A nanobody against a putative NrdI-like protein from Weissella

The surface covered by the binder was mostly helical, with loops alongside, and mixed charged side chains with aliphatic and aromatic ones. It belonged to a putative NrdI-like protein from Weissella, possibly one domain of it. No binder here was ever made or assayed; all structures and binding effects were predictions.

Target sequence: MKVRLLYTSISGNTRSFVNHLVTYATERDDLTFEAVEISDASFDQDETAPFFAFVPTYLDGGNGIDNGVKEIMTNALADQISYGDNRQHLLGIVGSGNKNFNAQYILTARRYAVAFQAPVIASYELRGTPRDIETVYAAISQRLLEAGYQ

Starting nanobody: QVQLVESGGGLVQAGGSLRLSCAASGRTDSIKYMGWFRQAPGKEREIVGAIEVDLRVTYYADSVRGRVTISRDYAQNTVYLQMNSLKPEDTAVYYCAAHTGVLSSFLDLGSEADYWGQGTQVTVSS

A model of the two together, with the target as the first chain:
């Protein structure tokens, strides 16, 4: 089954994680992932098959409790999800962040979940670990089953 | 602090159109959500629609879906509510709201909003 992974990457951490996830999937002969990096240079494109969004959270300032935080983000990924009927095919969001930000952990992914009415199905910190790869793969597999794919 | 000022209300005939404006001033860079609410005489205040300002994603209540559009002018920090095909049932005081935190749903904006405008009257005659 072919599944698209749409992502944006500010520092390269998300790109690294997604590339490792794609490699992991090829070894299992079950899901085939197609990774698509979305940037300001990307053209709007129709998504007609199930896809997942990988949303990094980058914060400038904040103590993770009650002070203002400045999110560093681009609009490109949100614009792509909003394009045409694409949001109807968004099955879930994978968030990345840093748990040192406490209540602000994966803030940007949480905002995507509200905006697009899609669940955050998994999260990981920074570049992720091999266990994070396994966990995210399982979460995607489970979400596809819940949505009636397989 | 944030101040919200609504304008553009008035009297309009059924089937007509009206555009409301909500100008935000002050420390507006922390605003994550803005929305429109209305309250008719004898009824509870209800959401009309909202926008996630940085992601530019809108939500509309079922009672107005297809008849209203929310848009934002980032240069003027202004959010608009375009209302078309107006009905007498749309008669209400319309309020602008803004929130600086994260919501669990657009529907929570009404209970969580940090700032409210004073409201503008819309009257739709038959």
């Amino acid at each position: 089954m072919k599944v698209r992974l749409l992502y944006t990457s500010i520092s390269g951490n998300t790109r690294s994680f997604v590339n490792h996830l794609v490699t992991y999937a090829t070894e299992r002969d079950d899901l085939t992932f197609e990774a698509v990096e979305i940037s300001d240079a990307s053209f709007d494109q129709d998504e007609t098959a199930p896809f997942f969004a990988f949303v990094p959270t980058y914060l400038d300032g904040g103590n993770g409790i009650d002070n203002g935080v400045k999110e560093i983000m681009t609009n490109a990924l949100a614009d792509q999800i909003s394009y045409g009927d694409n949001r109807q095919h968004l099955l879930g969001i994978v968030g990345s962040g840093n748990k040192n930000f406490n209540a602000q952990y994966i803030l940007t992914a949480r905002r995507y979940a509200v905006a697009f009415q899609a669940p955050v199905i998994a999260s990981y910190e920074l570049r992720g670990t091999p266990r994070d790869i396994e966990t995210v793969y399982a979460a995607i597999s489970q979400r596809l089953l819940e949505a009636g794919y397989q | 602090q944030v101040q919200l000022v609504e304008s553009g209300g008035g009297l309009v005939q059924a089937g007509g159109s009206l555009r409301l404006s909500c100008a935000a001033s002050g420390r507006t860079d922390s605003i994550k959500y803005m929305g429109w609410f209305r309250q008719a005489p004898g009824k509870e205040r209800e959401i009309v629609g909202a926008i996630e300002v940085d992601l530019r994603v809108t939500y509309y209540a079922d009672s107005v879906r297809g008849r209203v559009t929310i848009s934002r002018d980032y240069a003027q920090n202004t959010v608009y509510l375009q209302m078309n095909s107006l009905k007498p049932e749309d008669t209400a005081v319309y309020y602008c709201a803004a929130h600086t935190g994260v919501l669990s749903s657009f529907l929570d904006l009404g209970s969580e909003a940090d700032y409210w405008g004073q409201g503008t009257q819309v009257t739709v005659s038959s």

Numbering ran sequentially along each chain, without an antibody scheme. The nanobody's three binding loops, CDR1, CDR2 and CDR3, all met the target. Each variant was built from the baseline, the best design so far, and compared with it.

1. With V57L in CDR2, computed binding went down sharply. Val57 had rested against the target's Ala115 and Phe116, whereas the variant had no reliable bound structure. Leucine is also hydrophobic but reaches farther, so the site probably lacked room for it.

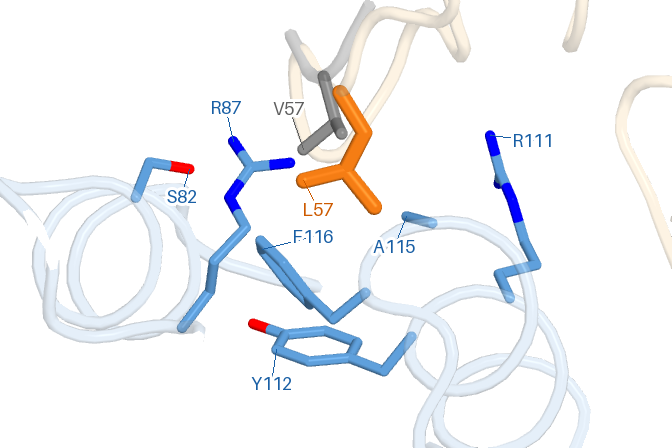
V57L overlaid on the earlier pose near target Ala115 and Phe116, with the old side chain gray, the new one orange and target residues blue. Each close-up shows one of several predicted models, with close polar atoms joined by dashes; a bond that most other predictions lack is treated as absent in the text.

2. Y33R in CDR1 and L55A in CDR2 were together predicted to bind far worse. Tyr33 had covered the target's Val114, and Leu55 its Ala78, Arg111 and Tyr112. No dependable pose emerged. A new charge beside valine or the loss of leucine's bulk could have been responsible.

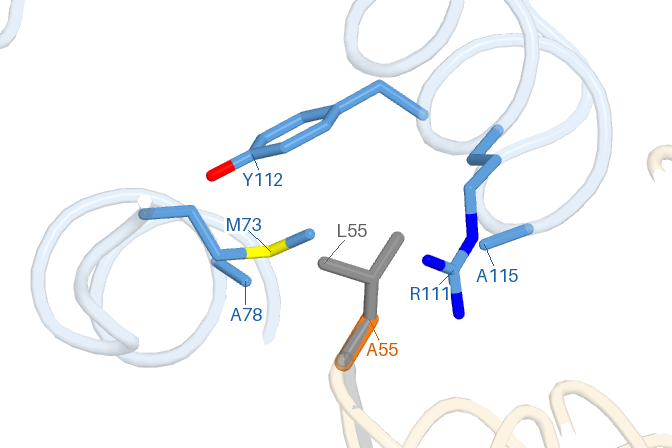
L55A overlaid on the earlier pose, with target Ala78, Arg111 and Tyr112.

3. Pairing Y33P in CDR1 with F106G in CDR3 made the modelled interface deteriorate severely. Rings that had lain against the target's Val114 and Ala115, respectively, were gone, and the binder's placement became uncertain. Proline and glycine might also have altered the loops' shapes.

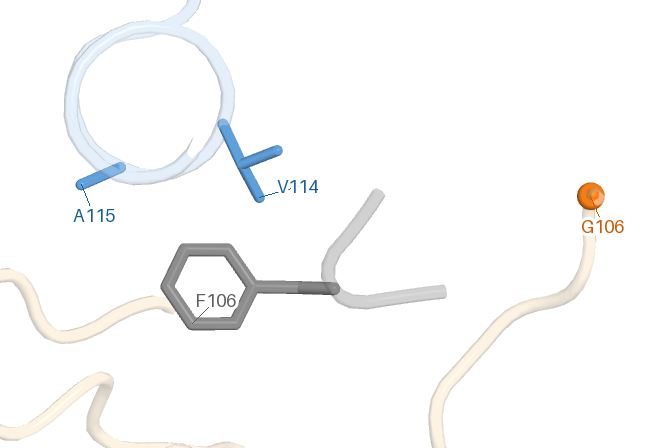
F106G overlaid on the earlier pose, with target Val114 and Ala115.

4. E52A, in CDR2, was predicted to be very harmful. Glu52 had formed a salt bridge with the target's Arg111, which alanine could not do, and no convincing complex was found. This lone replacement suggested that the charge pair helped anchor the binder.

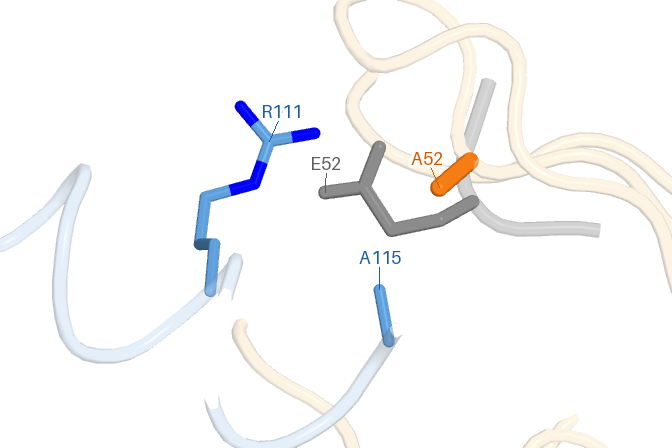
E52A beside target Arg111 and Ala115.

5. R56G in CDR2, combined with F106Y in CDR3, was predicted to destabilize the complex greatly. Arg56 had only grazed the target's Asn75, while Phe106 had leaned on its Ala115. With no trustworthy pose, a looser backbone and a poorly accommodated hydroxyl both remained possible causes.

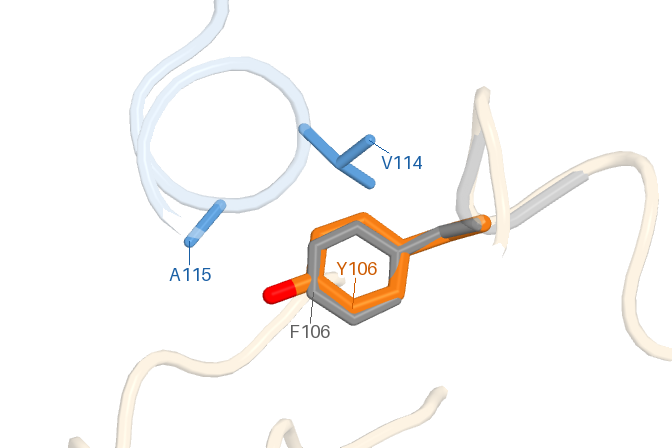
F106Y overlaid on the earlier pose, with target Val114 and Ala115.

6. With V102I and F106M, both in CDR3, computed binding went up. Val102 had touched the target's Leu107; Ile102 also reached Arg110 and Arg111, whose hydrocarbon stems can support nonpolar packing. Met106 only brushed target Val114 and Ala115, and the binder's Asp54 gained contact with target Met73. Neither replacement could be credited alone, and both entered the baseline.

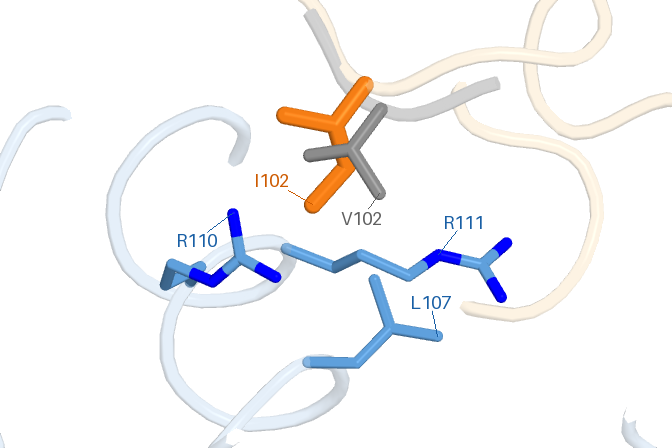
V102I among target Leu107, Arg110 and Arg111.

7. The CDR2 replacement E52Q was predicted to bind much worse. In the baseline, Glu52 paired with the target's Arg111 and lay against Ala115; the variant could not be placed with confidence. Glutamine kept nearly the same shape, pointing to the negative charge as the missing feature.

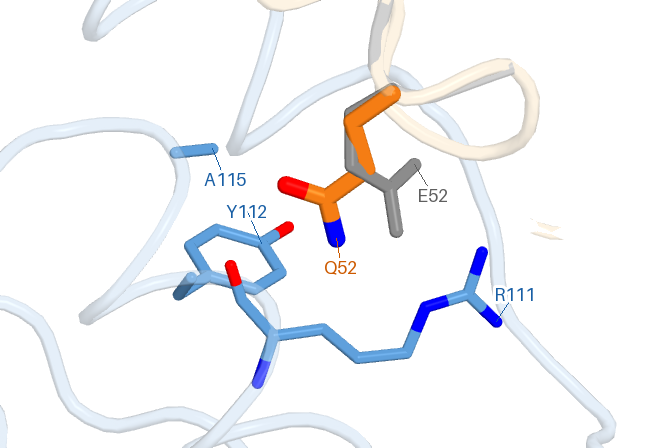
E52Q overlaid on the earlier pose, with target Arg111, Tyr112 and Ala115.

8. Under E52F in CDR2 and S104I in CDR3, the modelled interface deteriorated badly, leaving no reliable pose. Ser104 had barely reached the target's Val114. Losing the salt bridge to target Arg111 was probably enough, given the earlier variants, though isoleucine's effect was unresolved.

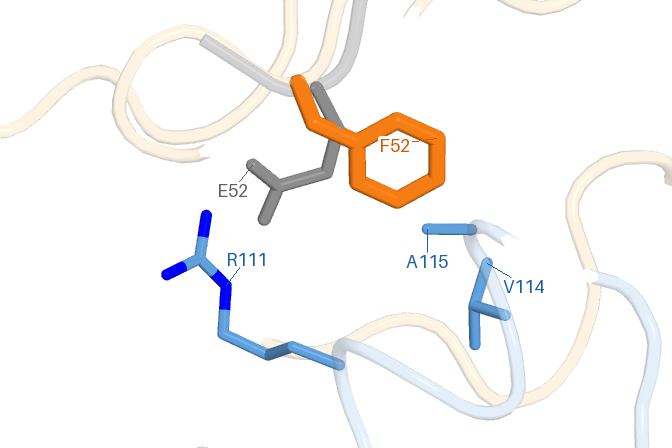
E52F with target Arg111, Val114 and Ala115.

9. R56L in CDR2 with T100S in CDR3 sent computed binding steeply down. Arg56 had by now settled against the target's Asn75, which Leu56 merely skimmed. Position 100 made no lasting contact either way, and binder Tyr33 regained target Val114. Leucine may have suited the polar neighbor poorly, but these modest shifts hardly explained so large a drop.

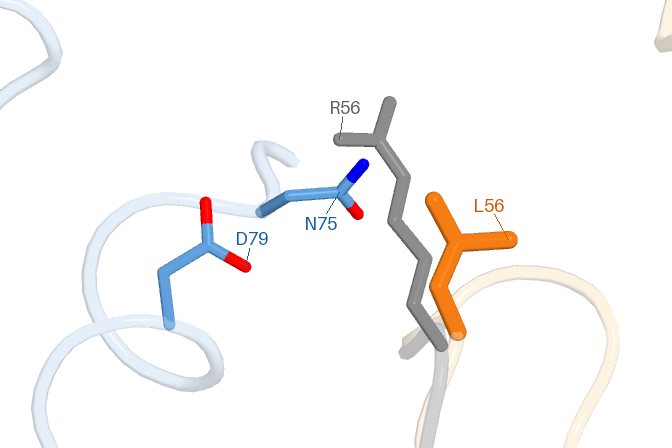
R56L near target Asn75 and Asp79.

10. The CDR3 pair L103R and M106N was predicted to be highly harmful. Leu103 had lightly touched the target's Val114, and Met106 its Val114 and Ala115. The variant lacked a credible pose, perhaps because polar groups fitted this hydrophobic patch badly.

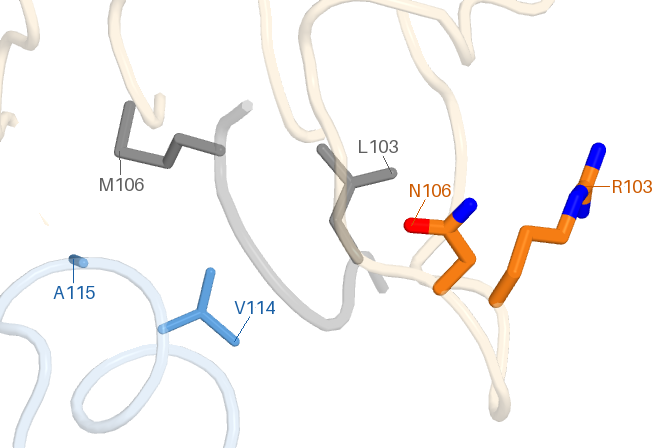
L103R and M106N overlaid on the earlier pose, with target Val114 and Ala115.

11. D29S in CDR1 and I102V in CDR3 left computed binding about the same. Neither residue at 29 engaged the target steadily, and Val102 kept isoleucine's contacts with target Leu107, Arg110 and Arg111. Isoleucine's extra carbon therefore seemed dispensable here. The baseline was retained.

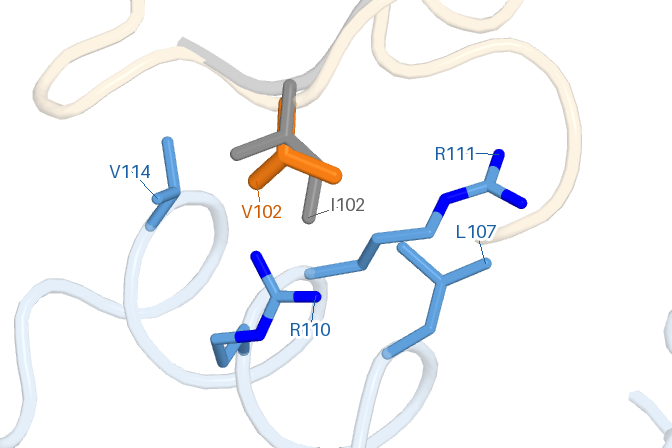
I102V with target Leu107, Arg110, Arg111 and Val114.

12. A variant carrying R56S in CDR2 and I102L in CDR3 was predicted to bind far worse. Arg56 had met the target's Asn75, and Ile102 its Leu107, Arg110 and Arg111; now no pose was dependable. Serine may have been too short, or leucine, which branches farther from the backbone than valine and isoleucine, the wrong shape.

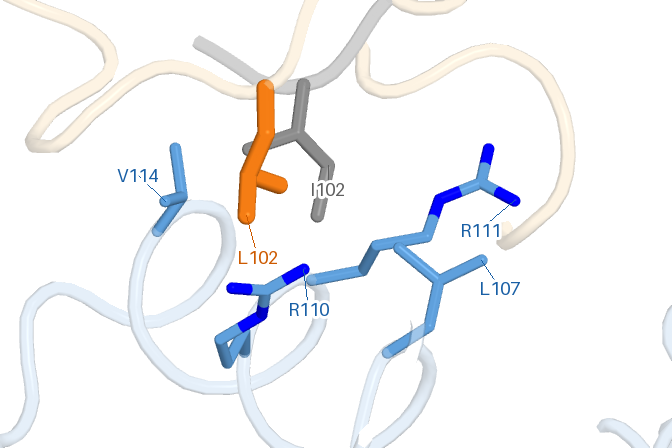
I102L with target Leu107, Arg110, Arg111 and Val114.

13. E52D in CDR2 was predicted to stabilize the complex. Asp52 kept the salt bridge to the target's Arg111 while giving up Ala115. In CDR1, Ser30 met target Gly68, and Lys32 hydrogen-bonded to the backbone of target Val69 and, through its own backbone, to Arg111. The shorter acid plausibly let that loop sit closer. This became the baseline.

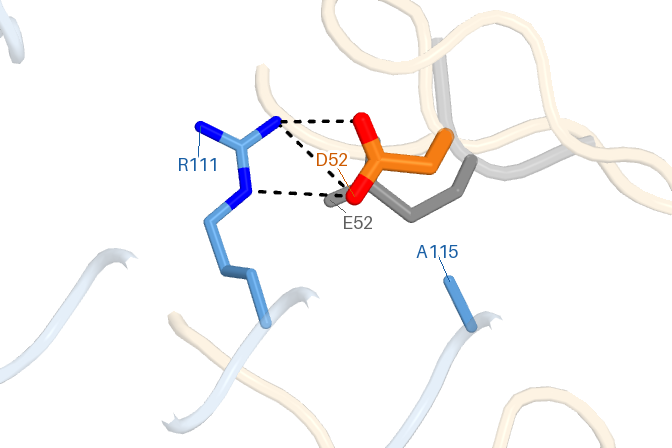
E52D beside target Arg111 and Ala115.

14. With E112K in the binder's CDR3, computed binding went down. Neither side chain held a steady target contact. Binder Lys32 gained target Leu107, while Ile102 lost target Arg111. Added positive charge may have been unwelcome near an arginine-rich surface, but no direct contact explained the decline.

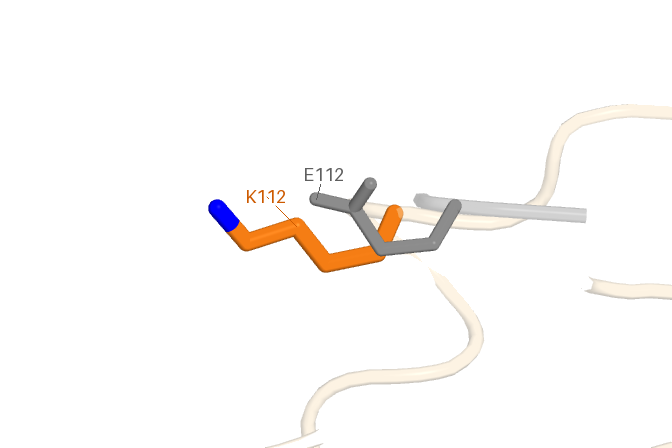
E112K, with no target residue close enough to be drawn.

15. T100Q in CDR3 was predicted to be harmless, with about the same binding. Thr100 had just grazed the target's Asn67 and Gly68; the longer Gln100 lay against both and hydrogen-bonded to the Asn67 backbone. That bond perhaps only replaced one with water. The replacement was not carried forward.

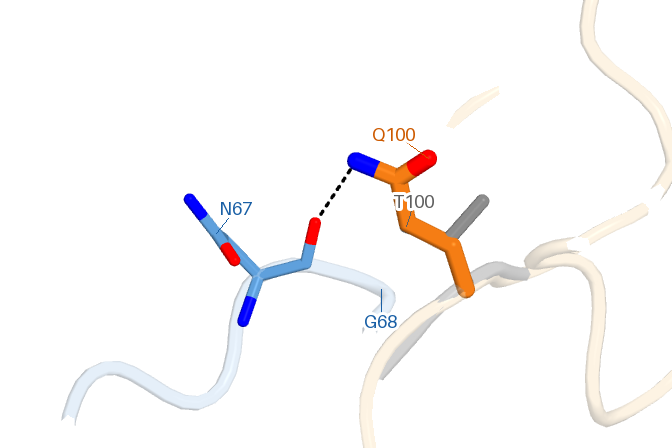
T100Q near target Asn67 and Gly68.

16. With K32I in CDR1 and S105N in CDR3, the modelled interface improved. Ile32 still rested on the target's Arg111 but lost lysine's hydrogen bonds, and Ser30 left target Gly68. Asn105, like serine, scarcely touched target Val114. Binder Tyr59 gained hydrogen bonds to target Arg87 and the Ala115 backbone, and Ile102 reached target Val114. Removing a positive charge beside Arg111 may have helped, though neither replacement was tried alone. Both joined the baseline.

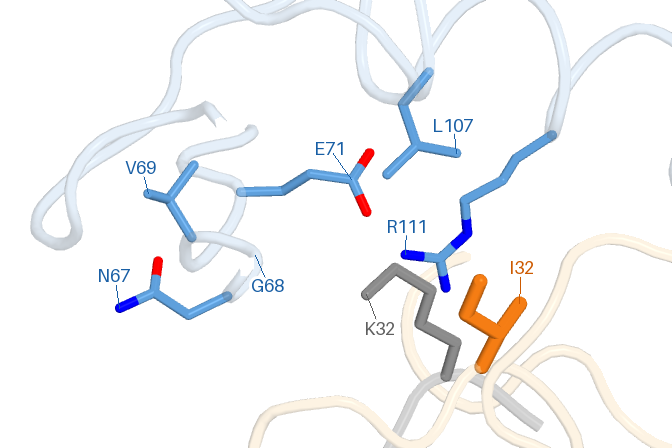
K32I with target Val69, Glu71, Leu107 and Arg111.

17. S30I in CDR1 with I102G in CDR3 was predicted to destabilize the complex severely. Ile30 made a new contact with the target's Gly68, but Gly102 gave up target Arg110, Arg111 and Val114, only brushing Leu107. Binder Asp54 stopped packing against Arg111, and Tyr59 lost its hydrogen bonds. The gap left at 102 was the likelier cause.

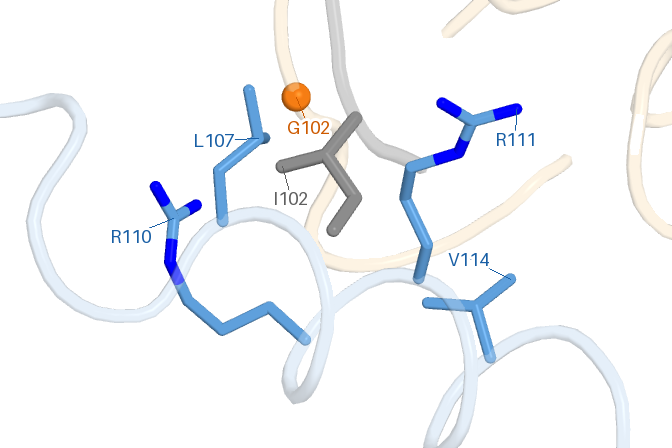
I102G with target Leu107, Arg110, Arg111 and Val114.

18. I32N in CDR1 and M106Y in CDR3 were predicted to bind much worse. Asn32 kept contact with the target's Arg111 and added hydrogen bonds to it, while Tyr106, like methionine, lay on target Ala115. However, Tyr59 lost its hydrogen bonds and Ile102 lost Arg111. Either replacement might have shifted the binder, outweighing the local gain.

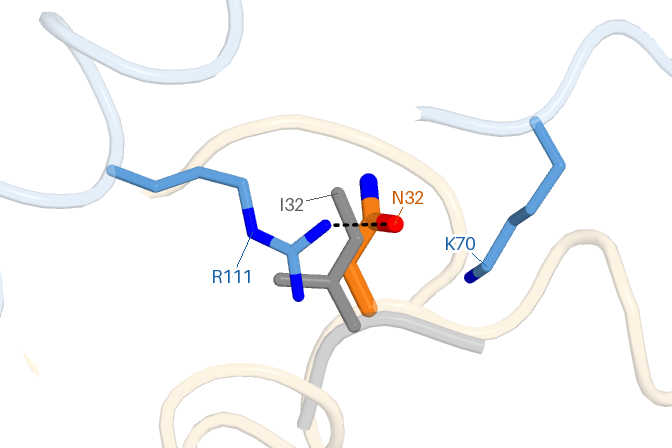
I32N near target Lys70 and Arg111.

The best design was variant 16, carrying K32I, E52D, V102I, S105N and F106M. Its interface was modelled with confidence, and it was predicted to bind far better than the starting nanobody.

Final sequence: QVQLVESGGGLVQAGGSLRLSCAASGRTDSIIYMGWFRQAPGKEREIVGAIDVDLRVTYYADSVRGRVTISRDYAQNTVYLQMNSLKPEDTAVYYCAAHTGILSNMLDLGSEADYWGQGTQVTVSS

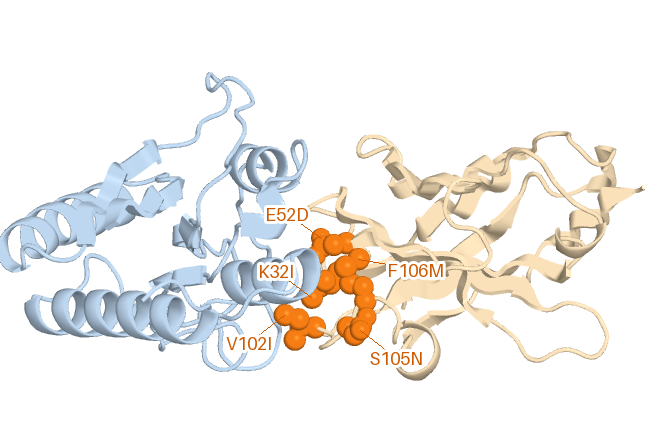
The whole final complex, with the target pale blue, the binder pale orange and side chains that differ from the start as orange spheres.

The predictions favored a binder organized around the target's Arg111. Binder Asp52 and Asp54 formed salt bridges with it, although Asp54 also sat near the like-charged target Glu71, while Ile32, Leu55 and Ile102 packed against it. Position 52 needed an acid, preferably aspartate.

Around that center, the models favored closely fitted nonpolar side chains: Leu55 against target Ala78 and Tyr112, Val57 against Ala115 and Phe116, isoleucine or valine at 102 near Arg110, and Met106 over Ala115. Polar support came from binder Arg56, which finally lay on target Asn75 and paired with Asp79, and from Tyr59, bonded to target Arg87 and the Ala115 backbone.

The clearest things to avoid were an uncharged residue at binder position 52, leucine at 57 and lysine at 112. Replacing Tyr33 or Arg56, or putting glycine, asparagine or tyrosine at 106, was also disfavored, though only ever in paired replacements. Extra hydrogen bonds did not by themselves guarantee better predicted binding.